Mutations in a minibinder against a Haliotis fatty acid-binding protein

The target is an adipocyte-like fatty acid-binding protein from Haliotis.

Target sequence: MAESQSNADIIKEIRTKFVGKWKMVESNNFEAFLKEMDAPFLARKMVSTMKPDCEISIIDDQVRIYMSAMVKSQEFLFRFGETFDQDMPHGKAKLHPTFVDGKIVFDVDPVDSKHKKHKMIREIKDGKLILTLEAGNTVATRIFERA

Starting binder sequence: MSKEEKFEKAVEILMKEAKKALKEEPGLSDEDVKELEPIAEKYKKKVLSSDLPFPASPFLVGADDLEEFEKKLKELMQ

The predicted pose of the binder on its target:
């Protein structure tokens, strides 16, 4: 018996488990992920060493994920099941957000077909927020603790 | 120190580490790295002044400089 969660149940789970402020404490294999995504040398070095904090909140019926490193920031604002546009490392992309098995899943589809698709997966495990990045056979993780 | 000053210092440190990395792999000489420095400086300035959100800005800003850097690097590795 496989059943999908209602939107109200999903928002309750997001509010209970994900909402809050998160500080990055560990990053594994992120430069390798960027290299798999064909990021140029200088761009890889620039991005791989930054450790953004993460804030997750709910605004009306939308989930907000706010990533910030010093004066630079990025905001994801979305409803599950509704594709949205985003500037991503390789340019504009369409993101397909789903909530599957307690995980926030972004399927990232670059507008320019020369660039590779990837997946961003956020989950709570042992009280930590784990961001998993998947491209091809490469997997990277970035781990956050509640701030 | 302001957030902008901290970000600028962080970027400066990253550029120094990138130069050191090139001397290890692929193993460029100091002179070769100096040939790449003007290109890296143009790219760095564009990243520092960009309004584009992180993490997109390092890739979307200075695409021509990144391409120029990759070409020059290939030349130096011959």
């Amino acid at each position: 018996m496989a059943e999908s969660q209602s939107n109200a149940d999903i928002i309750k789970e997001i509010r209970t488990k994900f909402v809050g402020k998160w500080k990055m404490v560990e990053s594994n294999n992120f430069e390798a992920f960027l290299k798999e995504m064909d990021a140029p040398f200088l761009a890889r070095k620039m991005v791989s060493t930054m450790k953004p904090d993460c804030e997750i909140s709910i605004i009306d019926d939308q989930v907000r994920i706010y990533m910030s490193a010093m004066v630079k920031s990025q905001e994801f604002l979305f409803r599950f099941g509704e594709t949205f546009d985003q500037d991503m490392p390789h340019g504009k992309a369409k993101l397909h957000p789903t909530f599957v098995d307690g995980k926030i899943v972004f399927d990232v589809d670059p507008v320019d077909s020369k660039h590779k698709k990837h997946k961003m997966i956020r989950e709570i495990k042992d009280g930590k927020l784990i961001l998993t990045l998947e491209a091809g056979n490469t997997v990277a993780t970035r781990i956050f603790e509640r701030a | 120190m302001s957030k902008e000053e901290k970000f600028e210092k962080a970027v400066e440190i990253l550029m120094k580490e990138a130069k050191k990395a090139l001397k290890e792999e692929p193993g460029l000489s100091d002179e070769d790295v100096k040939e790449l420095e003007p290109i890296a400086e143009k790219y760095k300035k564009k990243v520092l002044s960009s309004d584009l959100p992180f993490p997109a800005s390092p890739f979307l800003v200075g695409a021509d400089d990144l391409e120029e850097f990759e070409k020059k690097l290939k030349e130096l590795m011959q």

All structures and binding outcomes described here are computational predictions, and none has been measured.

The first variant is L66Y, in the binder's third helix, where the leucine rests against the target's P40 and L42. It scores far below the starting design and is not carried forward. The calculation cannot place it reliably on the target, so its contacts are unknown. A large ring with a polar tip may fit poorly in this nonpolar spot.

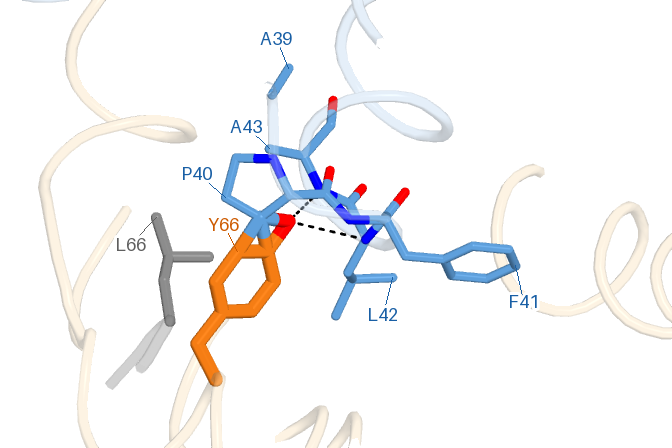
L66Y near the target's P40, F41 and L42, with the old side chain gray, the new one orange and target residues blue. The close-ups each come from a single predicted structure, whose polar contacts are dashed; the description keeps to bonds found in a majority of the models.

L22R changes a first-helix leucine that lies against the target's F41. Predicted affinity decreases sharply, and the leucine stays. No dependable binding arrangement emerges, possibly because a charged arginine makes poor cover for the aromatic ring.

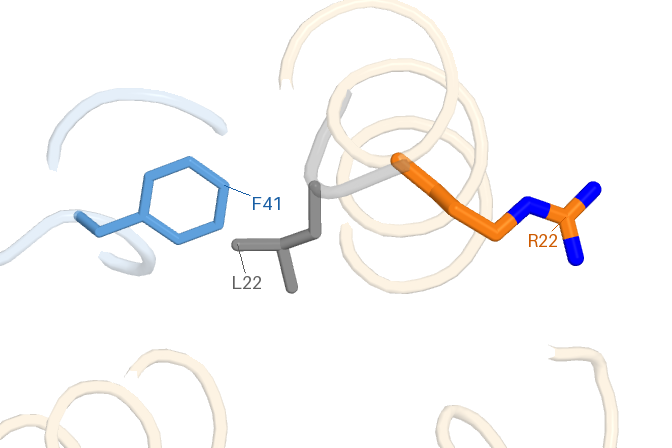
L22R beside the target's F41.

M15Y/A21L enlarges two first-helix residues. M15 grazes the target's L42 and M46, and A21 grazes its F41 and K45. The pair is disfavored by the calculation and dropped. Its placement is uncertain, and although crowding is plausible, neither mutation can be singled out.

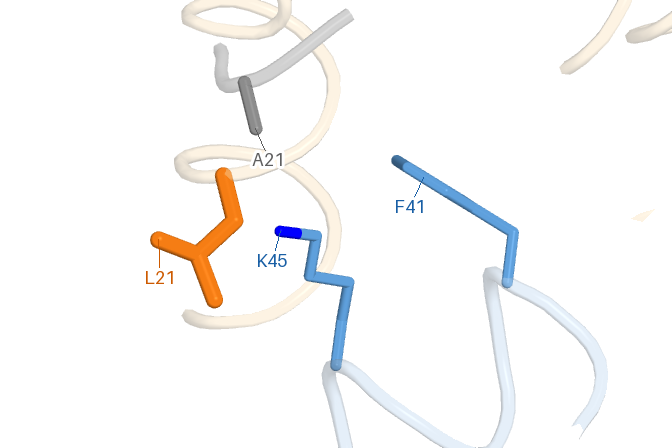
A21L beside the target's F41 and K45.

K3Q/K6F alters the start of the same helix, where K3 leans on the target's V71 and K6 only brushes its M70. This variant scores below the starting design and is set aside. Without a trustworthy model of the complex, the cause remains unclear.

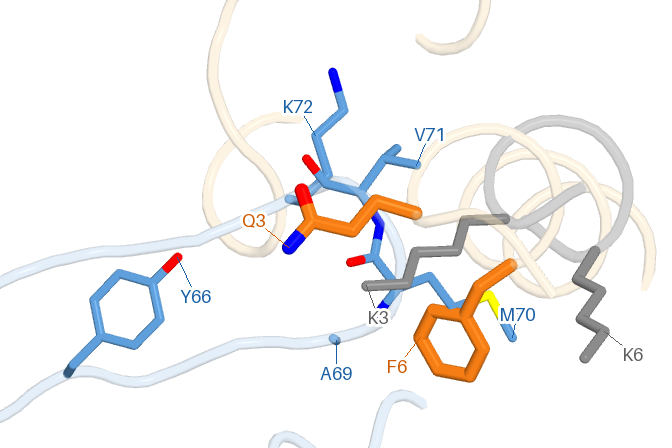
K3Q/K6F laid onto the earlier design's pose, near the target's M70, V71 and K72.

P26K replaces a proline at the end of the first helix that has no lasting contact with the target. Predicted affinity increases, and this becomes the working design. The lysine lies against the target's F41, while the binder's neighboring E25 gains a salt bridge to the target's K45. These gains seem to outweigh having K26 near the target's positive K35 and R44, and E25 near its negative E31. Removing proline may also let the helix end settle differently.

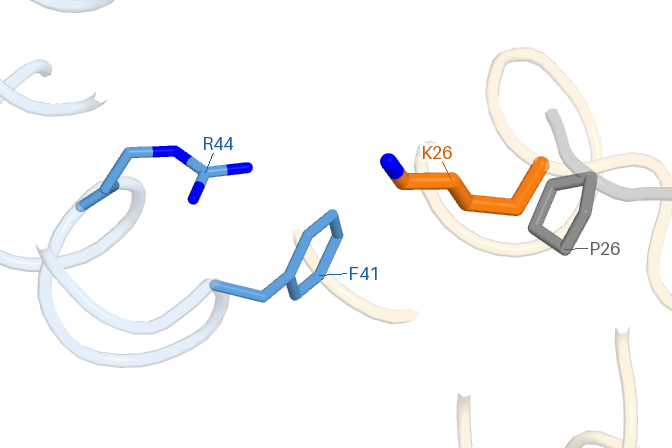
P26K with the target's F41 and R44.

A10V enlarges a first-helix alanine that touches the target's M70. Predicted affinity is essentially unchanged, so alanine is retained. Valine meets the same methionine and finds no new partner.

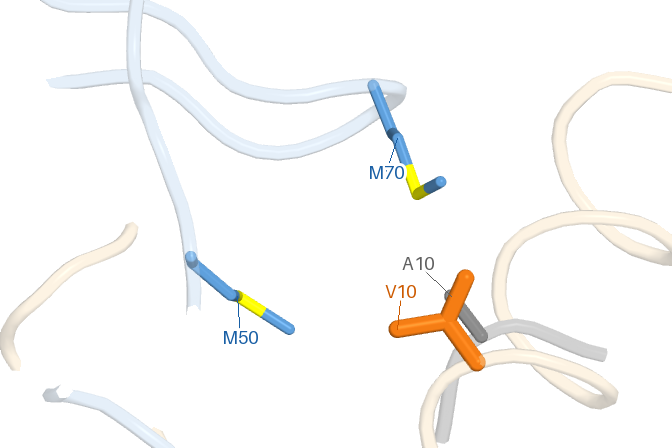
A10V near the target's M50 and M70.

A21G/P58K changes the alanine at the edge of the target's F41 and K45, along with a third-helix proline seated on its M46 and V47. The calculation strongly disfavors the pair, which is discarded. No reliable pose results. Glycine could loosen the helix and lysine could bury a charge on a nonpolar patch, but their effects cannot be separated.

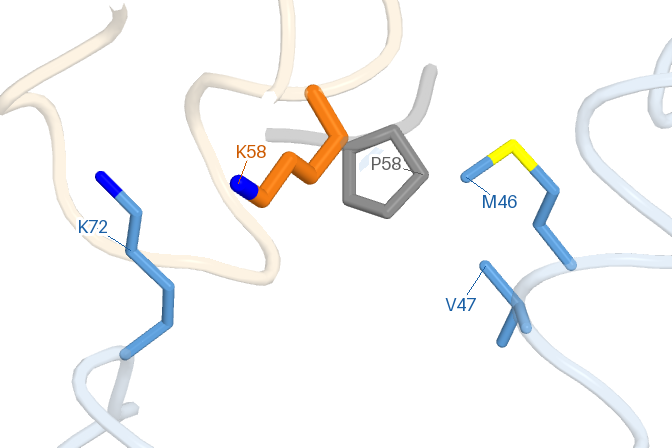
P58K near the target's M46, V47 and K72.

In F7Y/A40V, the first-helix phenylalanine contacts the target's M50, M70, V71 and K72, while the second-helix alanine just reaches its L42. The variant scores above the working design and replaces it. V40 sits against L42, whereas Y7 keeps only a light touch on V71. The first helix appears to shift: I13 and L14 gain the target's M70 and E17 gains its T49, as K3, V11 and A18 lose contacts. Either the added nonpolar bulk or this rearrangement could account for the gain.

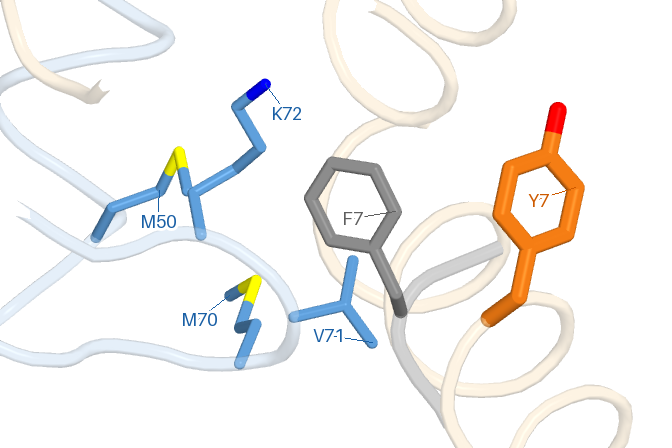
F7Y with the target's M50, M70, V71 and K72.

K44I changes a second-helix lysine that lies along the target's M46. It is favored by the calculation and joins the working design. Isoleucine only skims M46 in this model, and the binder's F54 picks up the target's P52. The local contacts do not explain the gain, though removing a charge beside a methionine may help.

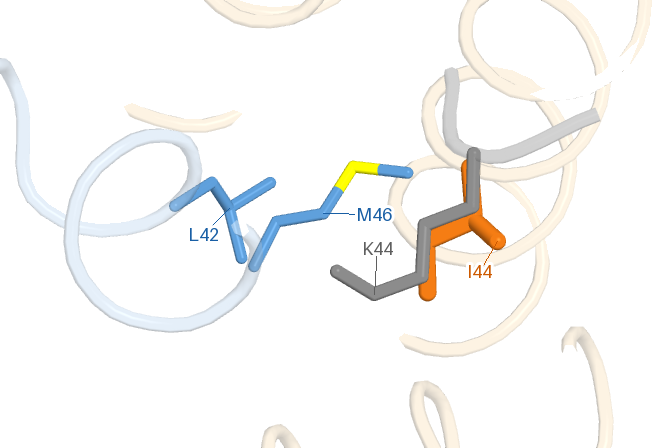
K44I near the target's L42 and M46.

E25D/Y43R shortens the glutamate that touches the target's F41 and pairs with its K45, and replaces a second-helix tyrosine covering its L42 and M46. Predicted affinity decreases, so neither mutation is kept. D25 preserves the glutamate's contacts, while R43 reaches L42 but not M46. Lost aromatic cover is a plausible cause, although the aspartate may contribute too.

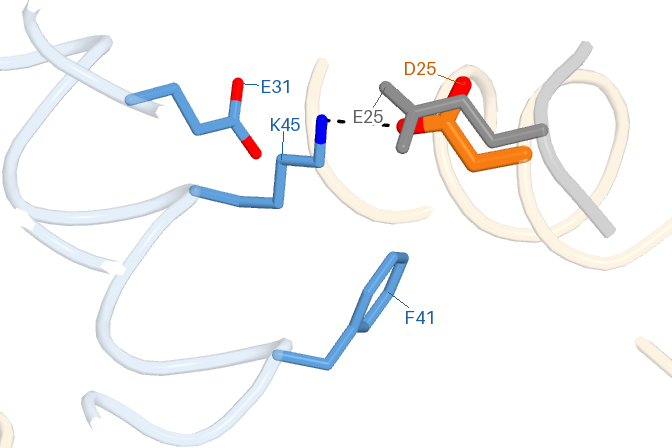
E25D with the target's E31, F41 and K45.

M77K sits near the binder's C-terminus, where the methionine makes no persistent target contact. It scores level with the working design and is not adopted. The lysine also stays clear of the target, which probably explains the indifference.

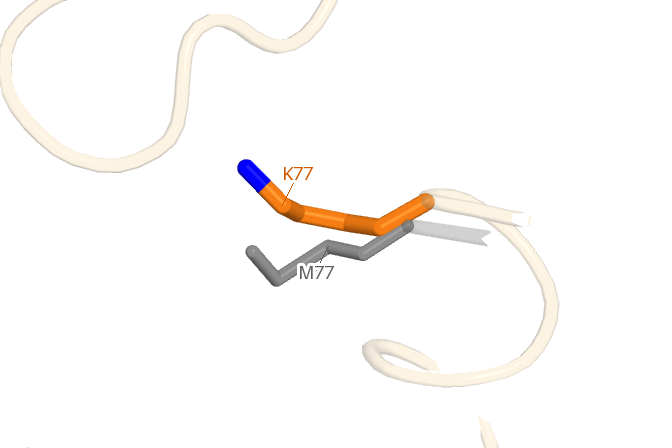
M77K, with no target residue close enough to be drawn.

S49D changes a serine at the end of the second helix that likewise has no regular partner on the target. The calculation shows no preference, and serine remains. Aspartate finds no partner either, and contacts gained and lost elsewhere seem to balance.

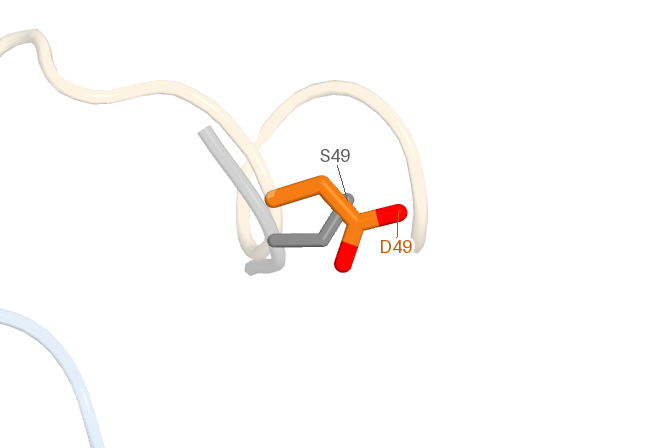
S49D, with no target residue near enough to show.

F54Y/F69L alters two aromatics. F54, in the loop before the third helix, contacts the target's M50, P52, M67, K72 and S73, and F69, within that helix, contacts its F41 and L42. Predicted affinity holds about steady, and the working design stands. Y54 hydrogen bonds to the target's R142 and M50 backbone, and its own backbone pairs with that of the target's S73. L69 keeps L42 but loses F41. A gain could be masking a loss, or both mutations could be neutral.

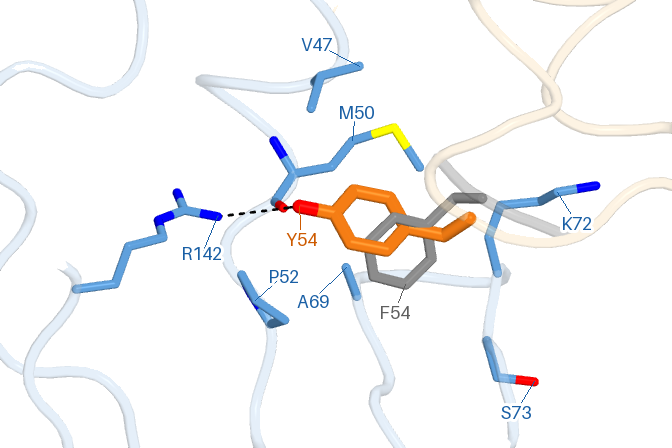
F54Y with the target's V47, M50, P52, K72, S73 and R142.

F54A removes that same loop ring on its own. The variant scores about the same as the working design and is not kept. Alanine gives up most of the ring's contacts but touches the target's K72 and makes the backbone hydrogen bond to its S73. The loop may therefore depend more on its main chain than on this side chain.

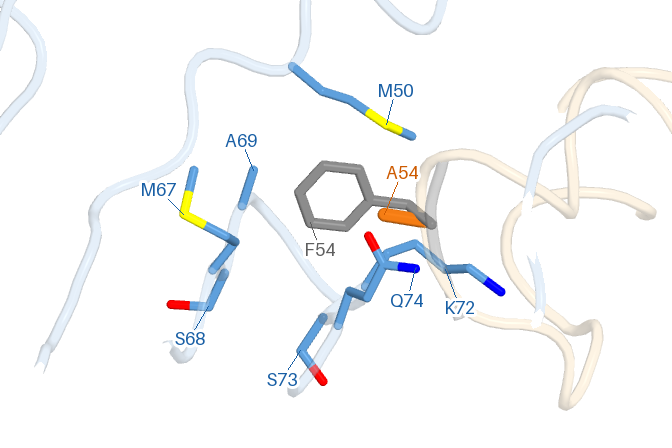
F54A near the target's M50, M67, K72 and S73.

I13T/F54Y combines the loop tyrosine with a change to the first-helix isoleucine that touches the target's M70. It is neither favored nor disfavored, and the working design is unchanged. Threonine still reaches M70, and tyrosine again hydrogen bonds to the target's M50 backbone and R142. With either accompanying mutation, those bonds bring no net predicted benefit, perhaps because they only replace bonds to water.

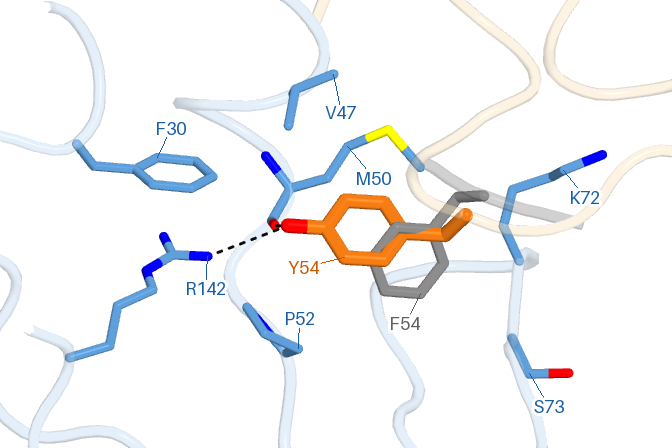
F54Y with the target's M50, P52, S73 and R142.

A56N changes an alanine early in the third helix that meets the target's D87 and M88. Predicted affinity hardly moves, so alanine stays. Asparagine keeps both contacts and adds a hydrogen bond to the D87 backbone, which may just repay the cost of shedding water from its amide.

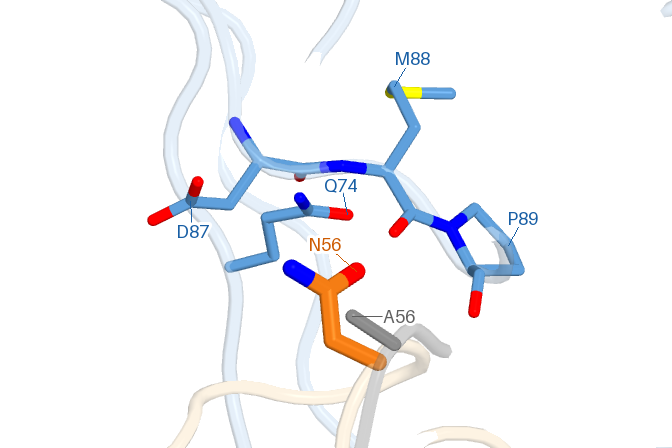
A56N beside the target's D87 and M88.

F54D/P55V replaces the loop phenylalanine, with its contacts around the target's M50 and K72, and the following proline, which touches the target's P89. The pair scores on a par with the working design and is left behind. Both side chains lose their contacts, yet the backbone of D54 bonds to that of the target's S73. This again suggests that the main chain is what counts here.

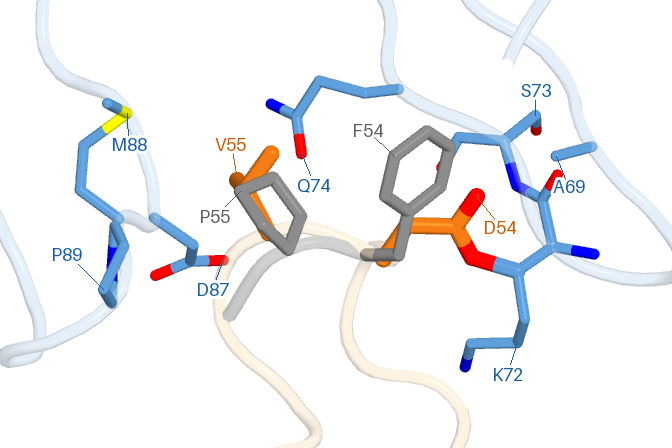
F54D/P55V near the target's K72, S73, Q74 and P89.

P58F replaces the third-helix proline, which now contacts the target's A43, M46 and V47. Predicted affinity increases, and the mutation enters the working design. Phenylalanine gives up A43, keeps M46 and V47, and extends to M50, while the binder's A18 and I44 also settle against the target's M46. A broad nonpolar ring likely suits this methionine-rich patch, which would also fit the poor result of the variant carrying lysine here.

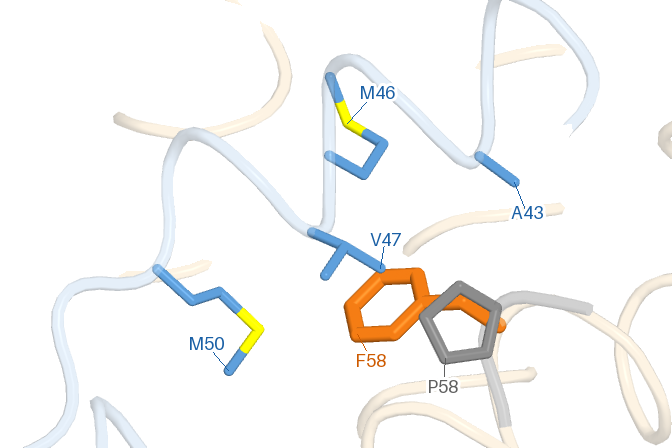
P58F with the target's A43, M46, V47 and M50.

E17S/V40I changes the first-helix glutamate lying against the target's T49 and the second-helix valine on its L42. The calculation finds no meaningful difference, and neither is adopted. Serine hydrogen bonds to T49 and isoleucine stays on L42, so neither reaches a new part of the target.

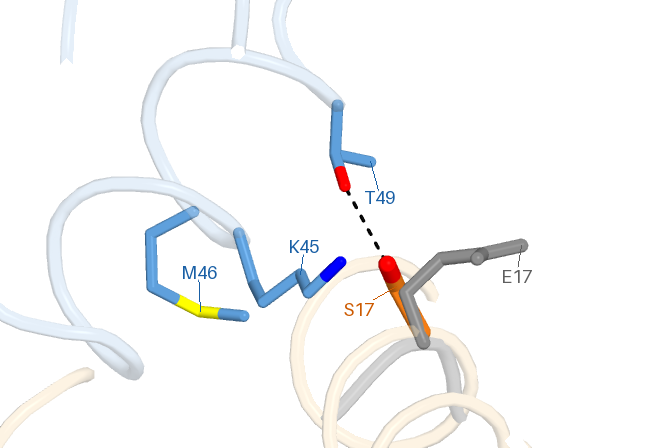
E17S near the target's K45, M46 and T49.

The best design overall carries F7Y/P26K/A40V/K44I/P58F. It scores far above the starting design, and its interface is predicted with confidence.

Final binder sequence: MSKEEKYEKAVEILMKEAKKALKEEKGLSDEDVKELEPIVEKYIKKVLSSDLPFPASFFLVGADDLEEFEKKLKELMQ

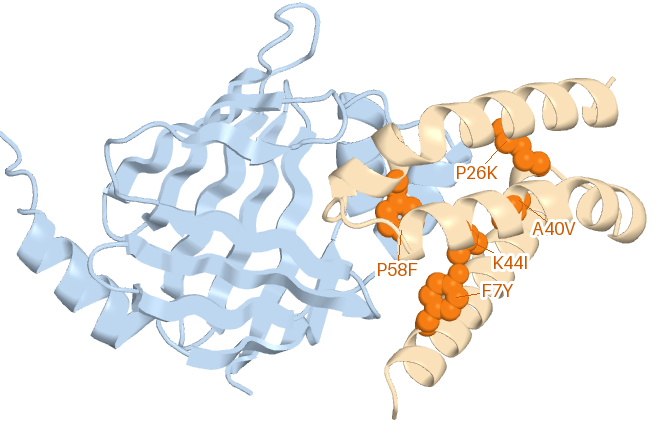
The final complex, with the target pale blue, the binder pale orange and side chains that differ from the start as orange spheres.

The predictions favor a binder that covers the target's nonpolar helical face, formed by F41, L42, M46, V47 and M50, with hydrophobic side chains. On the binder, that means phenylalanine at 58 beside F59, isoleucine at 44, valine or isoleucine at 40, leucine at 66 and, less certainly, tyrosine at 43. Leucine at 22 is much preferred to arginine, although its contact with the target's F41 comes and goes. At the rim, the favored arrangement has binder K26 against the target's F41 and an acidic residue at 25 paired with its K45. The binder's A10, I13 and L14 cover the target's M70, with some latitude at 10 and 13.

The binder's loop lies along the target's K72 and S73 through backbone hydrogen bonds, and position 54 tolerates very different side chains. Extra side-chain hydrogen bonds from 17, 54 or 56 bring no net predicted gain, nor do charges at 49 or 77. The calculations argue most clearly against tyrosine at 66 and arginine at 22. On the weaker evidence of paired mutations, they also discourage positive charges at 43 and 58, enlarging 15 and 21 together, glycine at 21, and K3Q/K6F.